Engineer: The site has a phenylalanine in a loop just past a helix. Its protein is a type II toxin-antitoxin system RelE/ParE family toxin from Pseudomonadota, possibly a single domain.

The target is: MTTAKVIFGPEVDAAMVRLIDFVSVDEIPDVVHFLEQVQTRLVKALATFPQSGAPFQGDVRMFAVSGYTFLYEYHAPTNEVHILSMIAPGQDWR

Our starting nanobody is: QVQLQESGGGLVQAGGSLRLSCAASGYTYGIFIEGWYRQAPGKEREFVAAIYDDGRTTYADSVKGRFTISRDNAKNTVYLQMNSLKPEDTAVYYCAALLEDDDTEAYWGQGTQVTVSS

Predicted structure:
Amino acid sequence: MTTAKVIFGPEVDAAMVRLIDFVSVDEIPDVVHFLEQVQTRLVKALATFPQSGAPFQGDVRMFAVSGYTFLYEYHAPTNEVHILSMIAPGQDWR
Amino acid sequence: QVQLQESGGGLVQAGGSLRLSCAASGYTYGIFIEGWYRQAPGKEREFVAAIYDDGRTTYADSVKGRFTISRDNAKNTVYLQMNSLKPEDTAVYYCAALLEDDDTEAYWGQGTQVTVSS
Repeated sequence: MTTAKVIFGPEVDAAMVRLIDFVSVDEIPDVVHFLEQVQTRLVKALATFPQSGAPFQGDVRMFAVSGYTFLYEYHAPTNEVHILSMIAPGQDWR
Repeated sequence: QVQLQESGGGLVQAGGSLRLSCAASGYTYGIFIEGWYRQAPGKEREFVAAIYDDGRTTYADSVKGRFTISRDNAKNTVYLQMNSLKPEDTAVYYCAALLEDDDTEAYWGQGTQVTVSS
């Protein structure tokens, strides 16, 4: 049983940077650690269950981890998951 | 050693129902995701349904509205209620689980055969 390769697109990295920009200096290490845990859970889940995300539009699926929603596509011929974007809890951060 | 044991498969007429069970044992971490895959002869393994540690569920489009996944945390058992079965649901059904904080990618059961006759 082979697992899928999970590839993060540049918009996901940019979204993480934007999120950290609104965090106080004292909280940055904890938030970075938390985001790393979210990313690890996402990778583990989608590498094993690449089709478990809910259908969104066309071939794009949604997968939620710890309140964050990730949009992704699964490319079966190459067995790759391409993470397209990250939406913070409420993007309107409540 | 982590083990997943499926049960509940069998032969059923189209339109009928079956309930699959997946009992998990031998683990030291909580379960993050459990789910079901199926594989028909000559086809690739196909996602069916999953349930998360927070209770969220997801379904393949082909089974949505007909199949229901649920979990009994006290028994460490996940159920797949399969209603309105069709011949195209015929497959070996595999349970799979991801554990919290475990380096292992996934644990898989041995599979249980479901055959839907027309």

What are we working from?

Analyst: A design the model cannot place reliably on the target. All structures and binding effects here come from prediction, with no laboratory test behind them. Numbering runs sequentially along each chain, without an antibody scheme.

Engineer: Would swapping in Thr58 to Tyr in CDR2 and Glu105 to Gln in CDR3 improve our hit?

Analyst: No, it's predicted to be a lateral change. Tyr58 lies against the target's Ser52, Gly53 and Ala54, and Gln105 grazes its Lys44, but to no net benefit. The start remains the working design.

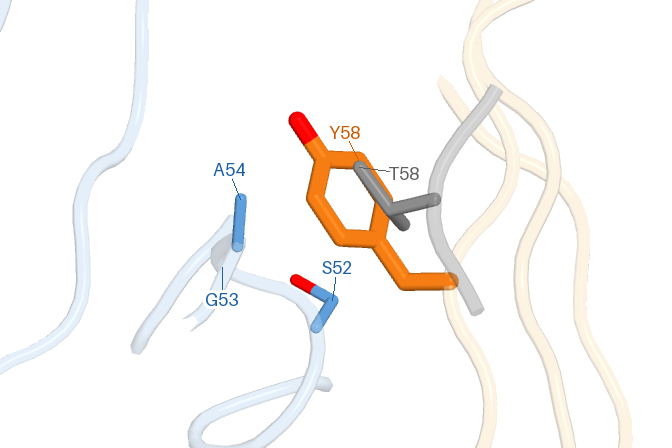
Thr58 to Tyr near the target's Ser52, Gly53 and Ala54, with old side chains gray, new ones orange and target residues blue. Here and below, any dashes link polar atoms that lie close in one sampled model; the text counts only contacts that most of the models share.

Engineer: Would Arg56 to Lys, in CDR2, leave it binding any differently?

Analyst: Essentially no differently, the model suggests. The positive charge stays and the placement is still uncertain, so we keep Arg56.

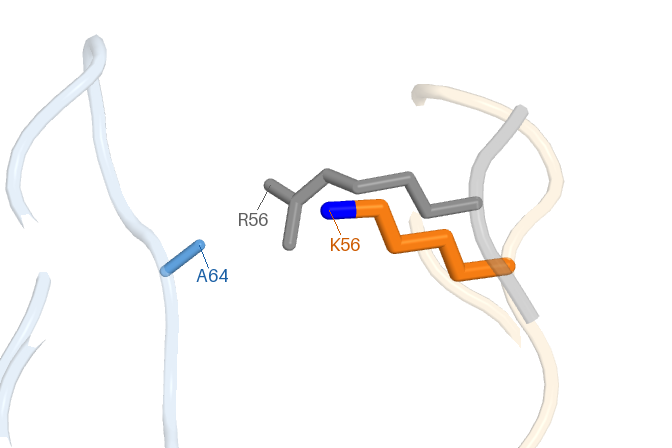
Arg56 to Lys, with the target's Ala64.

Engineer: Should Tyr52 to Phe, also in CDR2, be avoided?

Analyst: No, it greatly boosts predicted binding. The nanobody now settles, with Phe52 against the target's Ser52 and Phe63. Only a hydroxyl is removed, so this spot probably disfavors burying that polar group. This becomes the working design.

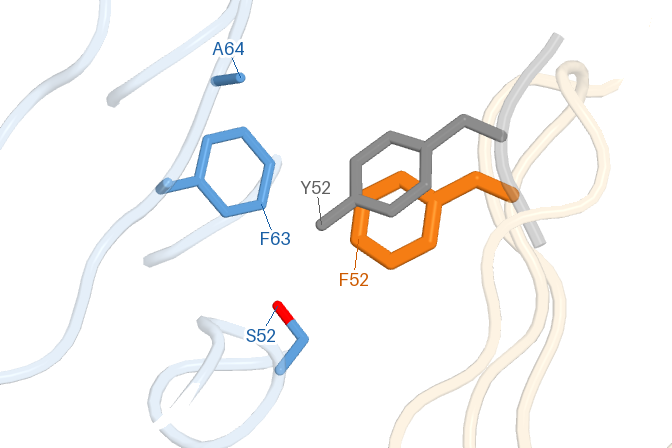
Tyr52 to Phe beside the target's Ser52, Phe63 and Ala64.

Engineer: Would a candidate with Phe52 to Leu and, in CDR3, Leu98 to Val improve on it?

Analyst: Yes, a predicted improvement. Leu52 keeps the target's Phe63 but leaves its Ser52, while Val98 still meets its Lys44, Thr48 and Phe49. Our Ala50 and Ala96 gain contact with Phe49, and our Phe32 with Phe63, though our Asp101 loses a backbone hydrogen bond to Lys44. Smaller hydrophobic side chains may allow closer seating. Both carry forward, with the credit undivided.

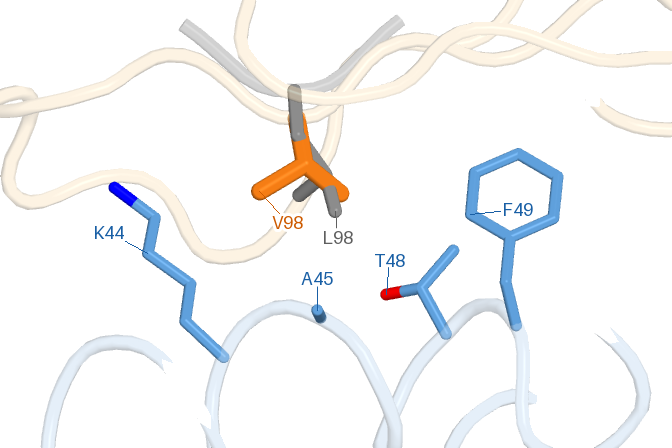
Leu98 to Val near the target's Lys44, Ala45, Thr48 and Phe49.

Engineer: Would Ile33 to Phe in CDR1, with Asp102 to Gln in CDR3, change binding?

Analyst: Yes, it's expected to bind far more weakly. Phe33 reaches beyond the target's Phe49 to Ala45, Ser52 and Phe63, but our Phe32 and Ala96 lose their holds on Phe63 and Phe49. Our positions 102 and 104 also lose backbone hydrogen bonds to Lys44. The ring may crowd its neighbors. We take neither replacement.

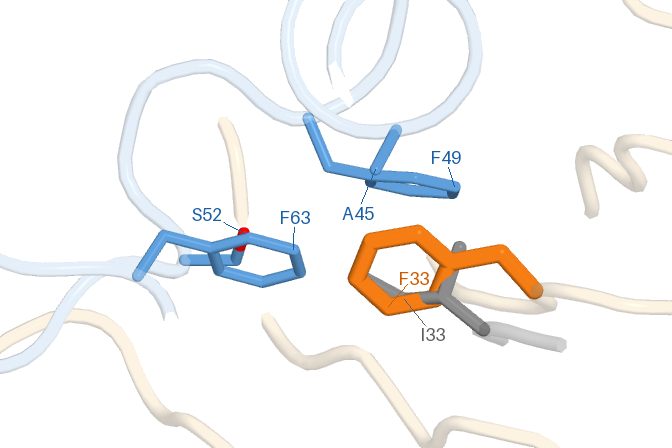
Ile33 to Phe among the target's Ala45, Phe49, Ser52 and Phe63.

Engineer: Should we avoid Glu100 to Asp with Asp103 to Arg, both in CDR3?

Analyst: Not necessarily; it's predicted to be neutral. Asp100 preserves the salt bridge to the target's Arg41. Backbone hydrogen bonds to its Lys44 move from our positions 102 and 104 to 101 and 103, and Asp101 adds a salt bridge there, while our Ala96 leaves Phe49. That looks like an even trade, and the working design stands.

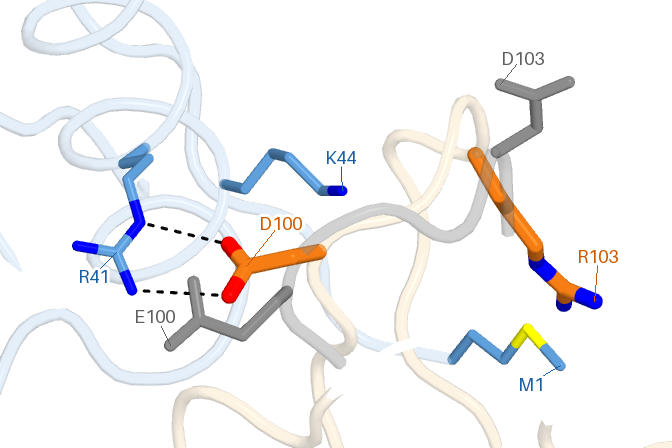
Glu100 to Asp and Asp103 to Arg, with the target's Met1, Arg41 and Lys44.

Engineer: Would swapping in Glu34 to Lys in CDR1 and Glu105 to Asp help?

Analyst: No, it's a predicted setback, so both are dropped. Position 34 still only brushes the target's Phe49, and 105 still rests on its Thr3. The contacts don't explain the loss.

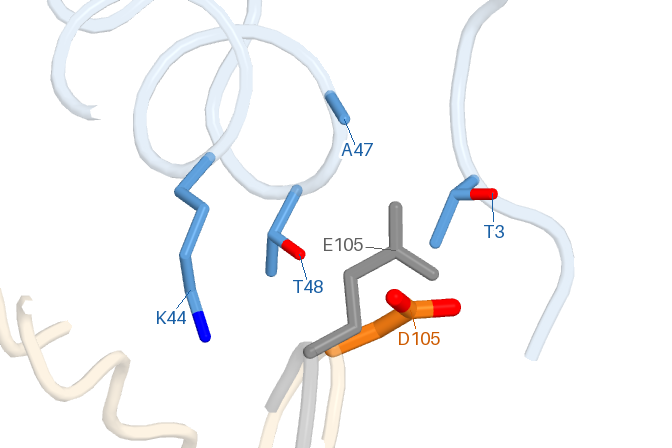
Glu105 to Asp near the target's Thr3, Lys44, Ala47 and Thr48.

Engineer: Would Glu34 to Ile, plus Asp53 to Lys in CDR2, bind any differently?

Analyst: Yes, much more weakly in the model. Ile34 gets no better hold on the target's Phe49, and Lys53 loses the aspartate's faint contact with its Arg41. Replacing two acids, one with a base, plausibly suits this positive patch poorly. Neither stays.

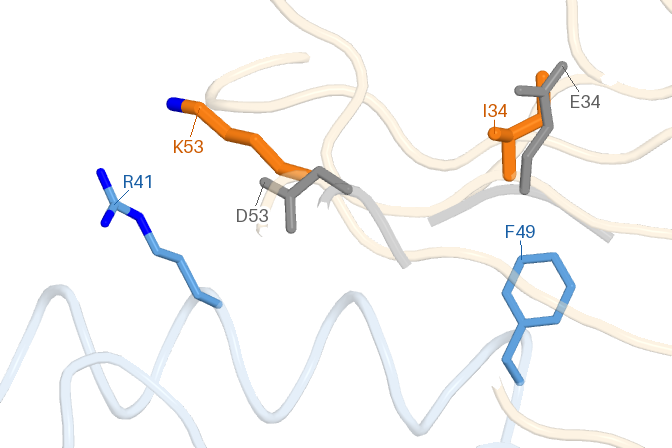
Glu34 to Ile and Asp53 to Lys, with the target's Arg41 and Phe49.

Engineer: Should Ala50 to Val with Arg56 to Ile, both in CDR2, be avoided?

Analyst: Yes, predicted binding drops. Val50 adds the target's Ser52 to its Phe49 contact, but Ile56 gives up the arginine's packing on the target's Ala64 and hydrogen bond to that backbone. Our Thr104 loses its bond to Lys44 too. The lost polar links may outweigh the added packing, and we leave both out.

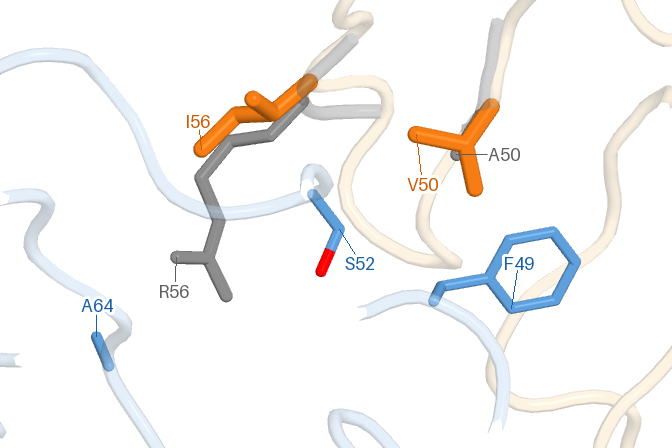
Ala50 to Val and Arg56 to Ile near the target's Phe49, Ser52 and Ala64.

Engineer: Would Phe32 to Ile in CDR1, Glu100 to Asp and Asp103 to Ala improve our hit?

Analyst: Yes, the model shows an improvement. Ile32 keeps the target's Arg41 but releases Ala45 and Phe63, and Asp100 now packs against Arg41 as well as pairing with its charge. Lys44 again trades the backbones of our 102 and 104 for 101 and 103, and gains a salt bridge to Asp101. That rearrangement also appeared in a neutral candidate, so it may not be the whole explanation. All three enter the working design.

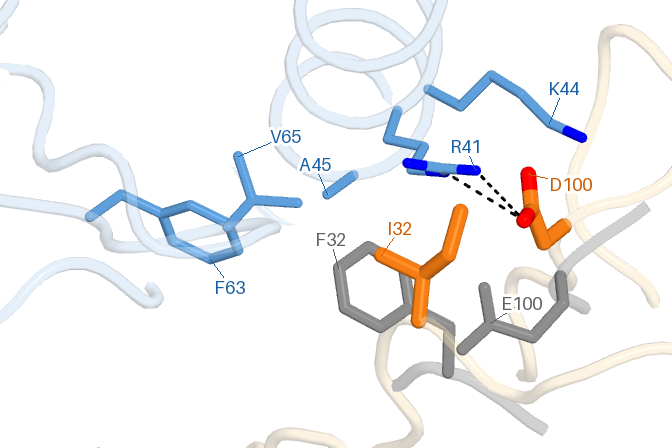
Phe32 to Ile and Glu100 to Asp, with the target's Arg41, Lys44, Ala45 and Phe63.

Engineer: Would Thr58 to Asp, with Leu99 to Phe and Asp100 to Phe in CDR3, alter binding?

Analyst: Yes, predicted binding is far weaker. Asp58 loses the threonine's hydrogen bond to the target's Ser52 backbone, and Phe99 loses the backbone bond to its Lys44. Phe100 touches Arg41 but has no charge for a salt bridge. Our Phe47 also leaves the target's Gln51. Any of these could matter, and we keep none of the replacements.

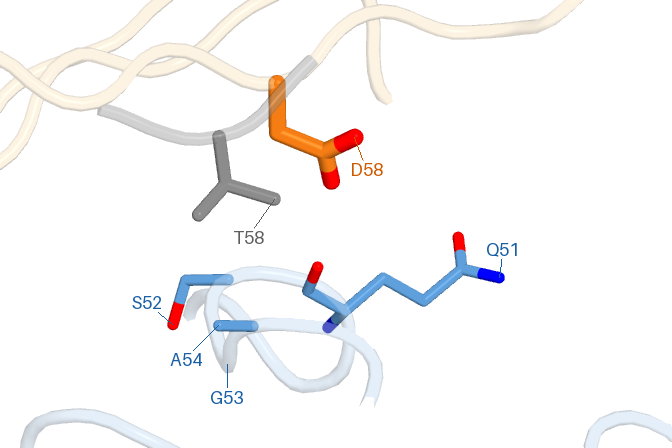
Thr58 to Asp beside the target's Gln51, Ser52, Gly53 and Ala54.

Engineer: Should Arg56 to Tyr be avoided on its own?

Analyst: Yes, computed binding falls sharply, so Arg56 stays. In this working design the arginine only grazes the target's Ala64, whereas Tyr56 rests on its Ala54, and our Val98 gains its Ala45. Those added contacts leave the drop unexplained.

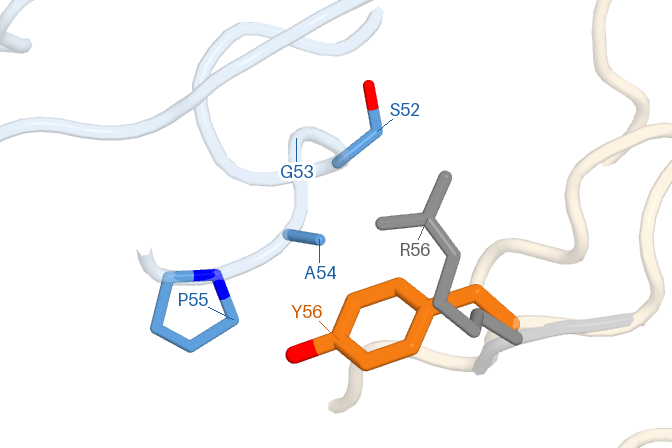
Arg56 to Tyr near the target's Ser52, Gly53, Ala54 and Pro55, with the old binder overlaid on the new pose.

Engineer: Would swapping in Thr58 to Leu, Leu99 to Val and Asp100 to Glu be an improvement?

Analyst: No, a large predicted setback. Leu58 meets the target's Gln51 and Ser52 but has no hydroxyl for bonding, though our Arg56 picks up the Ser52 backbone. Val99 loses Lys44, and our Ile32, Phe47 and Ala96 all lose packing. Glu100 scarcely reaches Arg41, yet glutamate made that salt bridge earlier, so its surroundings probably matter. The working design holds.

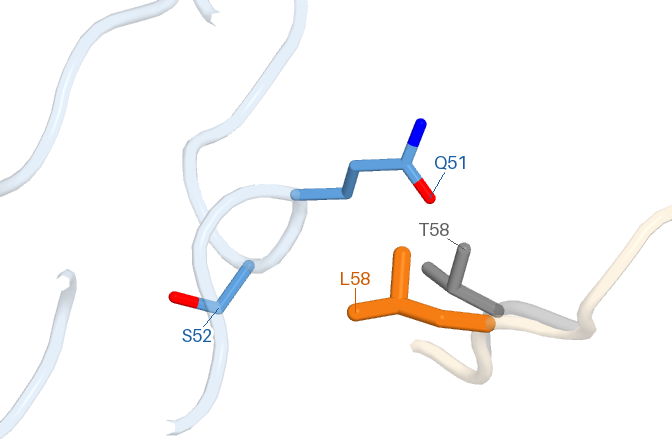
Thr58 to Leu beside the target's Gln51 and Ser52, with the old binder overlaid on the new pose.

Engineer: Would Ile33 to Pro, Leu52 to Met and Thr58 to Ile leave it binding differently?

Analyst: Yes, far more weakly by prediction, and the pose shifts. Pro33 trades the target's Phe63 for Lys44, Met52 spreads onto Phe49, and Ile58 loses the hydrogen bond to Ser52. New contacts include a salt bridge from our Asp53 to Arg41, but our Ile32, Ala96 and Val98 each lose a partner. Proline may distort CDR1, though it isn't isolated here. None carries forward.

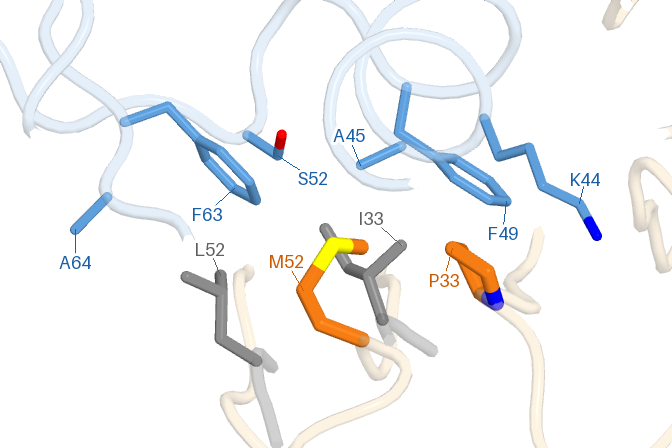
Ile33 to Pro and Leu52 to Met near the target's Lys44, Ala45, Phe49 and Phe63.

Engineer: Should we avoid Gly35 to Ile in CDR1 with Val98 to Tyr?

Analyst: Yes, predicted binding drops steeply and no reliable pose remains. Gly35 brushes the target's Phe49, and Val98 fits against its Lys44, Thr48 and Phe49. There is probably no room for both larger side chains, so the originals stay.

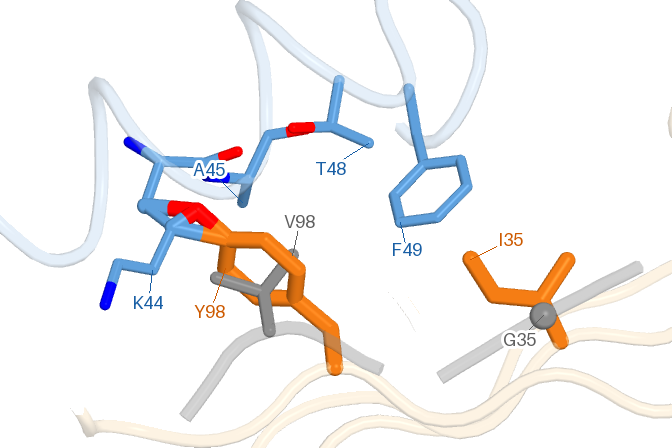
Val98 to Tyr and Gly35 to Ile, with the target's Lys44, Ala45, Thr48 and Phe49.

Engineer: Would Arg56 to Tyr, Thr58 to Tyr and Ala103 to Met improve our hit?

Analyst: No, a large setback in the model, and none is kept. Tyr56 finds no lasting partner, Tyr58 covers the target's Ser52 and Gly53 without the hydrogen bond, and our Ile33 leaves Phe63. Met103 retains the backbone bond to Lys44. Tyr56 is costly even alone, so it may account for much of this.

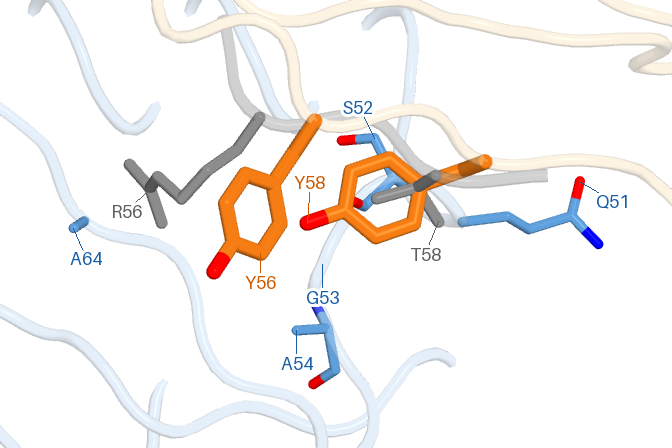
Thr58 to Tyr and Arg56 to Tyr near the target's Gln51, Ser52, Gly53, Ala54 and Ala64.

Engineer: Which design comes out best?

Analyst: The one carrying Ile32, Leu52, Val98, Asp100 and Ala103. It has a confident modelled interface and is predicted to bind far better than the start.

Its sequence is: QVQLQESGGGLVQAGGSLRLSCAASGYTYGIIIEGWYRQAPGKEREFVAAILDDGRTTYADSVKGRFTISRDNAKNTVYLQMNSLKPEDTAVYYCAAVLDDDATEAYWGQGTQVTVSS

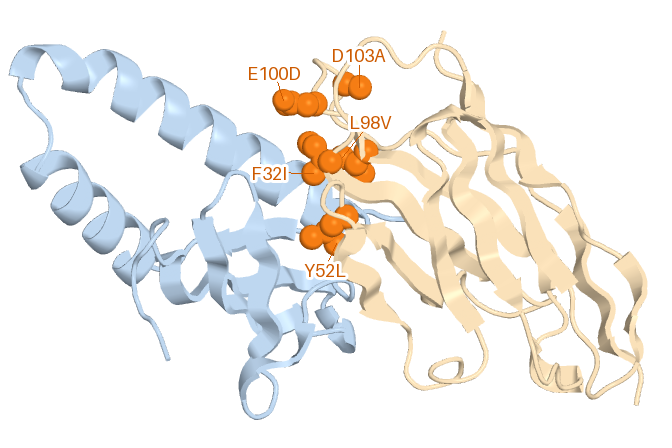
The final complex, with the target pale blue, the binder pale orange and side chains that differ from the start as orange spheres.

Engineer: What does this target want from a binder?

Analyst: The predictions favor a close hydrophobic fit around the target's Phe49, supplied by our compact Ile33, Ala50, Ala96 and Val98 and the framework's Tyr37 and Phe47. Our Ile33 and Leu52 cover its Phe63.

The target's positive Arg41 and Lys44 pair with our Asp100 and Asp101, and Lys44 also bonds to our backbone at 99, 101 and 103. The hydroxyls of our Tyr37 and Thr58 suit the target's backbone at Thr48 and Ser52.

The clearest single replacements argue against tyrosine at our positions 52 and 56. Combined ones suggest avoiding added bulk at 33, 35 and 98, and keeping Thr58, Leu99 and the acids at 34, 53 and 100. Extra contacts often accompany weaker predicted binding here, so the model appears to favor preserving that fit over enlarging it.